Target: Phospholipase D-like domain-containing protein

Target sequence: MLGIPLNLFKILKLQKHYIINFVLLFMAKFLDTSGVTYHLEGLIKNADEKIVLISPYLKINDRIKELIEDKNRLKINIEVVYGKNELQPDENNWLKSLDFVRTGFCKNLHAKCYLSEKEALVTSMNLYEFSQQNNNEMGIYVSREEDSKLYDEINTEARRLFRISEEIKVTVEKVPRKENGASNNSNSKTKTENKDVGFCIRCKDEIKLDPLVPYCKKCFKSWNKYQNEEYEEKYCHICGQSTKSSKIKPTCYNCYKKNKNKLNFPL

Starting nanobody, numbered sequentially along the chain: EVQLVESGGGVVQPGGSLRLSCVASRITFYPYTEAWYRQTPGNQRDWLATIWDNGRIMYADSVKGRFTVSRDNAKNTVYLQMNSLRPEDTALYYCRDQDYGYWGQGTLVTVSS

Folding the sequences together gives this model.
Amino acid sequence: MLGIPLNLFKILKLQKHYIINFVLLFMAKFLDTSGVTYHLEGLIKNADEKIVLISPYLKINDRIKELIEDKNRLKINIEVVYGKNELQPDENNWLKSLDFVRTGFCKNLHAKCYLSEKEALVTSMNLYEFSQQNNNEMGIYVSREEDSKLYDEINTEARRLFRISEEIKVTVEKVPRKENGASNNSNSKTKTENKDVGFCIRCKDEIKLDPLVPYCKKCFKSWNKYQNEEYEEKYCHICGQSTKSSKIKPTCYNCYKKNKNKLNFPL
Amino acid sequence: EVQLVESGGGVVQPGGSLRLSCVASRITFYPYTEAWYRQTPGNQRDWLATIWDNGRIMYADSVKGRFTVSRDNAKNTVYLQMNSLRPEDTALYYCRDQDYGYWGQGTLVTVSS
């Protein structure tokens, strides 16, 4: 009887390893209510180029308004699509005051989708329900880097929804601003030494340095059963020292500040 | 999926004019939102202007009145007309597709006597 050659066993092990890694690279992430809420705020905060907010009902809390105002000052293109017949007067006036925010009414809109140039979130949750956690909500999170094909499909649909929308027109009268403070002090950027090794925030095992993936494979499998991104862990992903960490805050504050312009962080 | 190619850069004297072109390689039945940026060595890219898909245009204060954006949808081309050029306008000029986030390779403008 012919035995199985040793090289065939090695090849089969390599194929299994590639299949596992391939799945991890292309998986969208399921979110419960708290996960959706947390990811939406991070999505807006981390955007550097564009934001699209698609929600049938708009009532934007002060935290989200502050983030949108900051992004408008940065000249980031912001598109808002809603489906209710009327905005509250304060909401409407606030939206029109922002030069880089465009708002469109989409008839028969039921989709809830939020995206930036980096990531997308498709969910049951409206912006109105953002800060309320008495509802049962779910969503799918997509990283553009990890699943660019799915991201592009979501982005294409988001573009279509905005394009078919009736855009809210800007008023012709502009109130002149009395003070324009452009105090930008140029700060020298210090390049920090980059290590390719990080630590699992649960078990401290050495892993690839990536604040977006702060667990080893074993601890990630356990964490993934619950997908609570705020679940308290024990270690800093960058320095390995004891600290209160989580998937959304995987490092101590010091390591975050030193590396926020060099590495991709959840927040 | 979209390639953007800037052209029309070169050397001009102060007070001169240049017209930059940004050609998109994608077949499209509708205009995209596109923006112009520039970058000097050692600095981040500075936003100059945006032309939205509905035809609205906005300019940075530093170039308002001197630079004009226009679009030719039949050629998938966005133009940046640069007038009254100054030495501080010397930079590498980029166009960007705001819908999908693609950058062009850039075209160099030098304003020097």

All structures and outcomes here were computed, and none was measured in an experiment.

## Trial 1: R56P, R96A and Y100I

When R56P in CDR2 and R96A and Y100I in CDR3 were introduced into the starting design, predicted binding declined. Binder R56 had hydrogen-bonded to the backbone of target D99, R96 had formed a salt bridge with target E49, and Y100 had engaged target R144, N155 and T156. The variant could not be placed reliably, and no single swap could be blamed.

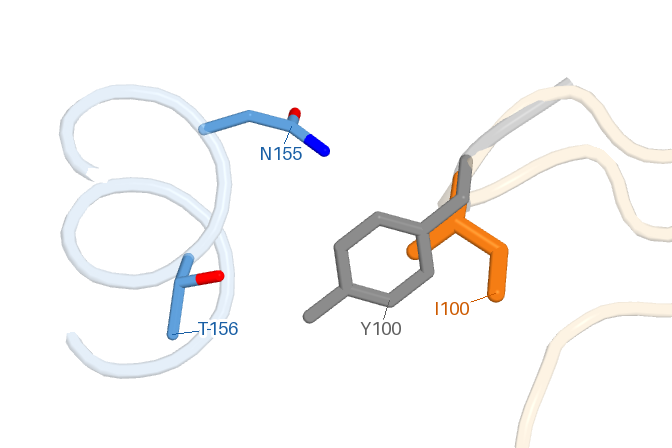
Y100I laid onto the earlier pose near target N155 and T156, with the old side chain gray, the new one orange and target residues blue. Each close-up shows one of several predicted models, with close polar atoms joined by dashes; the text counts only contacts that most of the models share.

## Trial 2: W52Y, D99R and Y100P

Together, W52Y, D99R and Y100P rendered the binder less sticky in the prediction. W52 in CDR2 had hydrogen-bonded to target N77 and rested against target F100 and R102, while binder D99 had paired with target R159. Charge reversal at 99 or a proline constraining CDR3 could have hurt, but no dependable pose emerged.

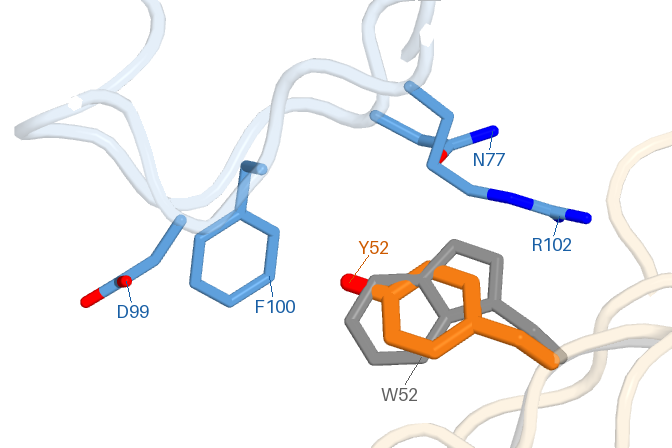
W52Y laid onto the earlier pose near target N77, F100 and R102.

## Trial 3: N54Y

The predicted effect of N54Y on binding was detrimental. This CDR2 asparagine had hydrogen-bonded to target E167. The variant's position was uncertain, but a bulky ring may have been unable to reproduce the short amide's contact.

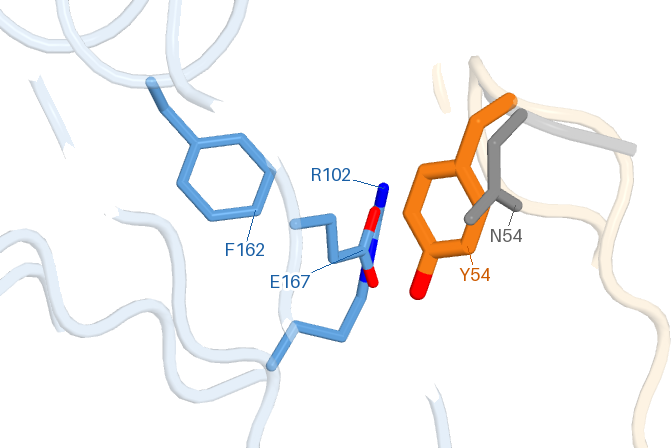
N54Y laid onto the earlier pose near target R102, F162 and E167.

## Trial 4: D53N

The binder with D53N was expected to bind less avidly than the working design. D53 in CDR2 had formed a salt bridge with target R102. Asparagine is similar in size but neutral, so the charge probably mattered, although the variant gave no reliable structure to inspect.

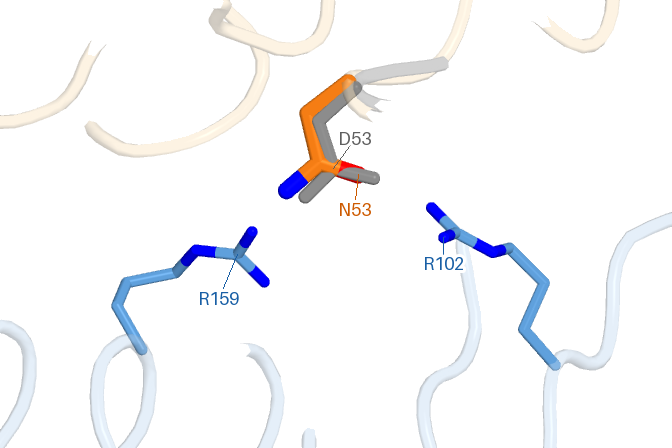
D53N laid onto the earlier pose near target R102 and R159.

## Trial 5: D99K

With D99K engineered in, the binder was modelled as a looser partner. Binder D99 had formed a salt bridge with target R159 and used its backbone to hydrogen-bond to target K50 and N155. No clear binding mode remained, plausibly because lysine put a positive charge into an already basic patch.

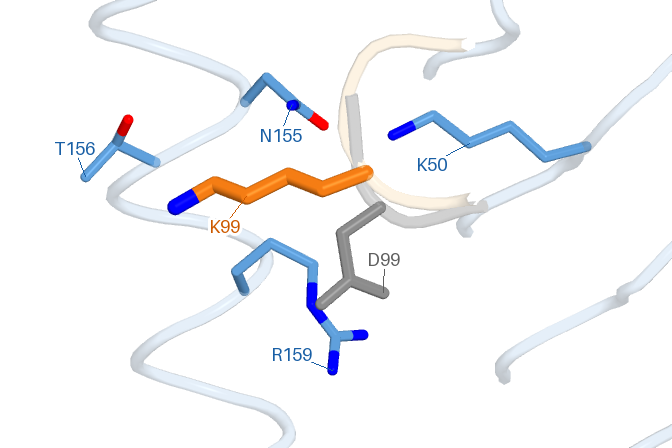
D99K laid onto the earlier pose near target K50, N155 and R159.

## Trial 6: N54W

N54W, placed in the working design, seemed unfavorable to predicted binding. Like tyrosine, tryptophan replaced the hydrogen-bonding partner of target E167 and left the pose uncertain. The two results suggested that large aromatics suited this position poorly.

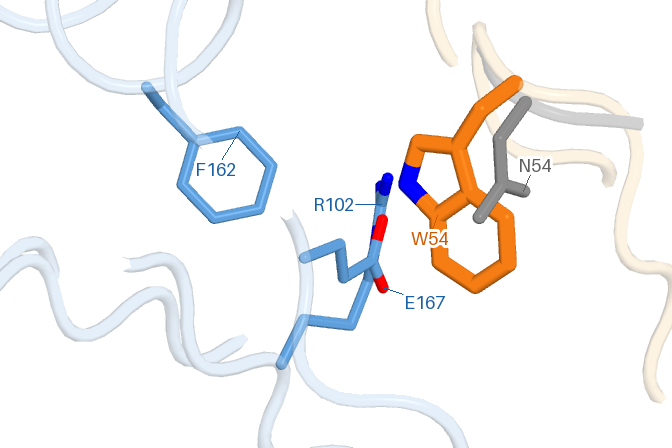
N54W laid onto the earlier pose near target R102, F162 and E167.

## Trial 7: Y30V, W52D and Y102E

When Y30V, W52D and Y102E were introduced, computed binding fell. Y30 in CDR1 had leaned on target R163, whereas Y102 in CDR3 had only grazed target R144. Removing the binder's ring at 52 from beside target F100 and R102 may have cost packing, but the swaps were not separated and the complex was unresolved.

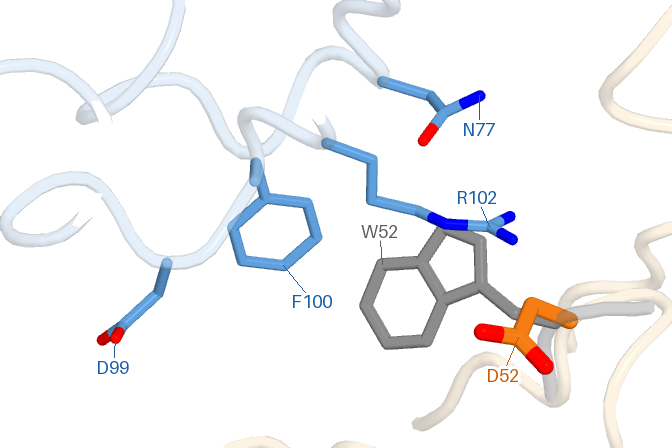
W52D laid onto the earlier pose near target N77, F100 and R102.

## Trial 8: D53P, N54T and D99N

D53P, N54T and D99N left the modelled binder less sticky toward the target. They removed the acids paired with target R102 and R159 and altered the partner of target E167. Lost charge pairing was a plausible cause, though no trustworthy pose supported it. The starting sequence remained the working design.

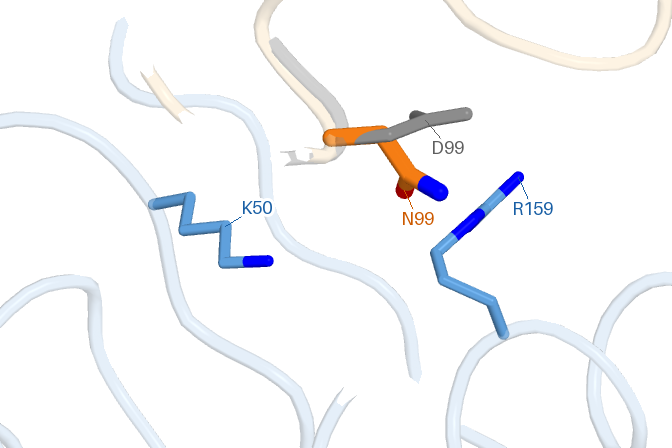
D99N laid onto the earlier pose near target K50 and R159.

## Trial 9: G101F

The effect of G101F on predicted binding was strongly favorable. Glycine at this CDR3 position had only brushed target E49. Phenylalanine packed against target K50 and E117, and its backbone hydrogen-bonded to target R144. Charged side chains have nonpolar stems, which probably offered the ring a surface that glycine could not cover. The binder also adopted a different pose, so the gain may not have been purely local. G101F was carried forward.

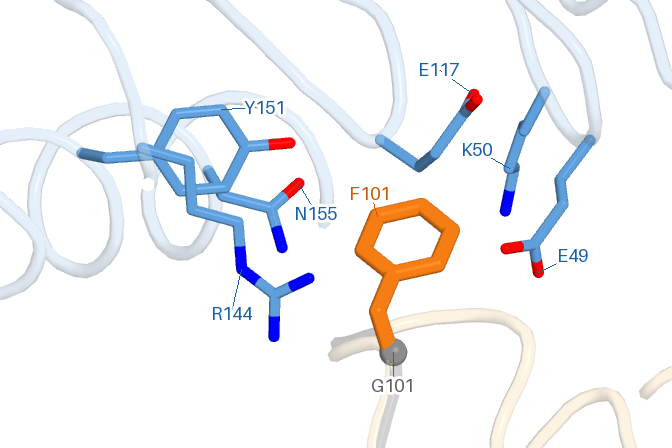
G101F near target K50, E117 and R144, with the old binder laid onto the new pose.

## Trial 10: F29S

The binder with F29S was predicted to bind about as avidly as the working design. F29 in CDR1 had lain against target R163, which serine scarcely reached as the pose shifted. That aromatic contact appeared dispensable, but the swap was not adopted in this trial.

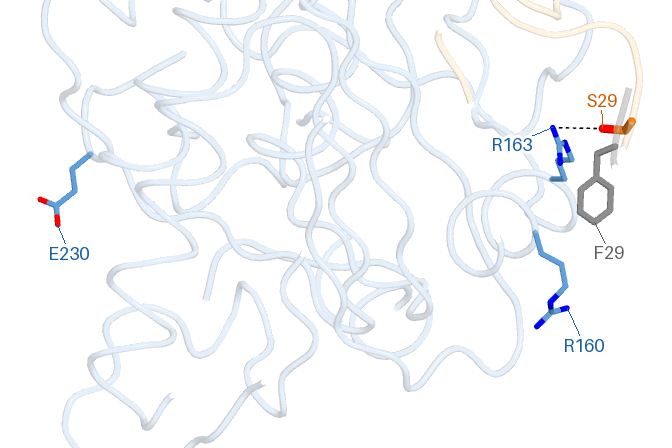
F29S with target R160, R163 and E230.

## Trial 11: D99W

Once D99W was built in, the binder became a far looser partner in the prediction. In the working design, binder D99 had formed salt bridges with target K50, R159 and R163, despite lying near the target's acidic E79. The variant had no credible pose. Tryptophan could not balance that cluster of positive charge, and its bulk may have added to the penalty.

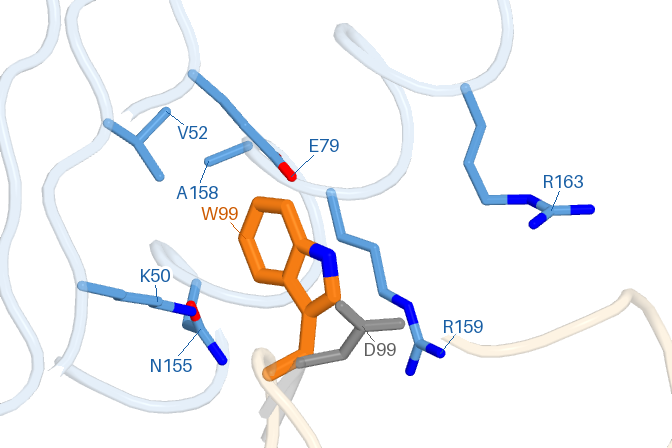
D99W with target K50, E79, R159 and R163.

## Trial 12: Q98L

Placed in the working design, Q98L was favorable to computed binding. This CDR3 residue kept its backbone hydrogen bond to target K50 but lost the glutamine's bond to target N77. The pose shifted, bringing framework W47 against target K75 and F100 and giving binder R56 a salt bridge with target D99. Leucine made no new contact itself, so the benefit may have come from this repositioning. Q98L joined G101F in the working design.

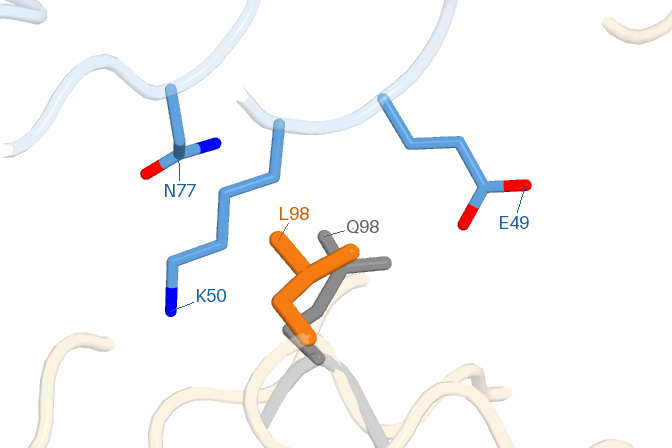
Q98L with target E49, K50 and N77.

## Trial 13: F101R

When F101R was introduced, predicted binding dropped sharply. Binder F101 had nestled against target K50, E117 and Y151, and the variant could not be positioned with confidence. Arginine might have paired with target E117, but losing the ring and adding positive charge near target K50 and R144 probably outweighed any such attraction.

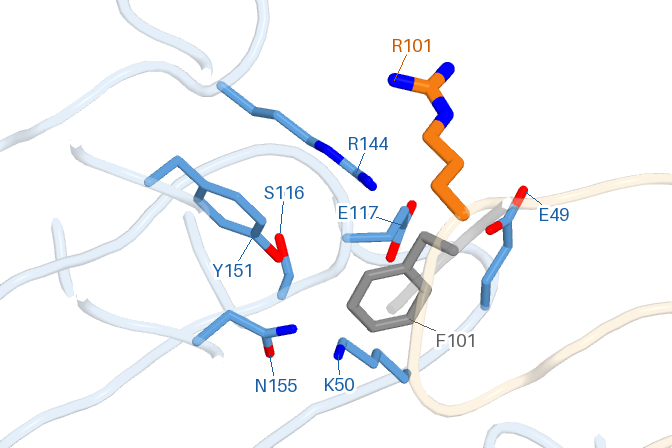
F101R with target K50, E117, R144 and Y151.

## Trial 14: F29S, Y30R and W52Y

F29S, Y30R and W52Y together rendered the binder stickier in the prediction. Binder position 29 had no stable contact before or after. R30 still packed against target R163, despite their like charges. Y52 preserved the hydrogen bond to target N77 and the packing on target N77 and R102, but no longer rested on target F100.

As the pose shifted, binder N54 gained a hydrogen bond to target E167, while R56 lost its salt bridge to target D99 and M58 its packing on that residue. These mixed changes did not clearly explain the gain, and no swap could be credited alone. All three were carried forward.

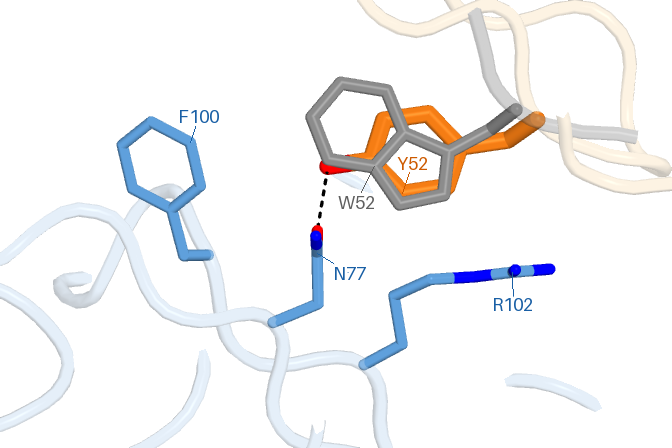
W52Y with target N77, F100 and R102.

## Trial 15: D99N

The modelled effect of D99N on binding was detrimental. Asparagine kept the backbone hydrogen bond to target N155 and the packing against target R159, but lost the salt bridges to target K50 and R159. The charge therefore appeared to be worth more than any relief from repulsion by target E79. The swap was dropped.

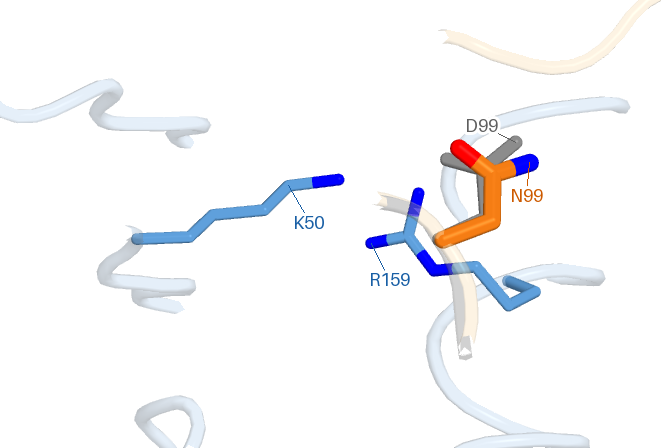
D99N with target K50 and R159.

## The final design and what the predictions favored

The best design came from trial 14 and carried F29S, Y30R, W52Y, Q98L and G101F. It was predicted to bind far better than the start, with a confidently modelled interface.

Final sequence: EVQLVESGGGVVQPGGSLRLSCVASRITSRPYTEAWYRQTPGNQRDWLATIYDNGRIMYADSVKGRFTVSRDNAKNTVYLQMNSLRPEDTALYYCRDLDYFYWGQGTLVTVSS

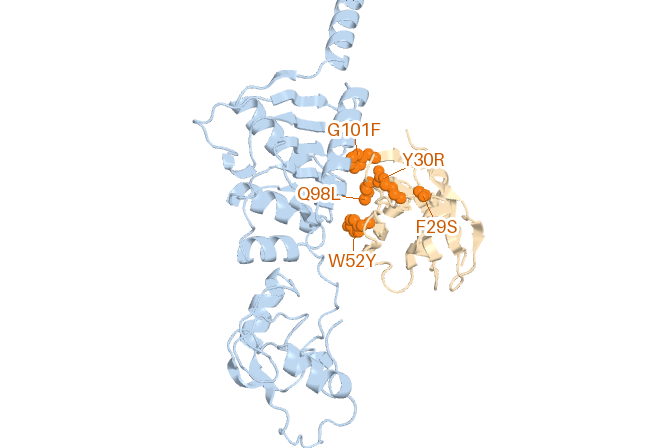
The final complex, with the target pale blue, the binder pale orange and the side chains that differ from the start as orange spheres.

Above all, the predictions favored a CDR3 with aspartate at 99, between target K50 and R159, and phenylalanine at 101, against target K50 and E117. Leucine was preferred to glutamine at 98. Binder R96 paired with target E49 and Y100 engaged target R144 and R159, though neither was tested alone.

In CDR2, the predictions favored an acid at 53 facing target R102 and a small polar asparagine at 54 facing target E167. Both tryptophan and tyrosine at 52 could pack while hydrogen-bonding to target N77, and binder W47 and M58 supplied hydrophobic cover for target F100. Position 29 in CDR1 did not need a ring.

The changes to avoid, according to the predictions, were neutralizing binder 53 or 99, placing a positive charge at 99 or 101, and putting a large aromatic at 54 or 99.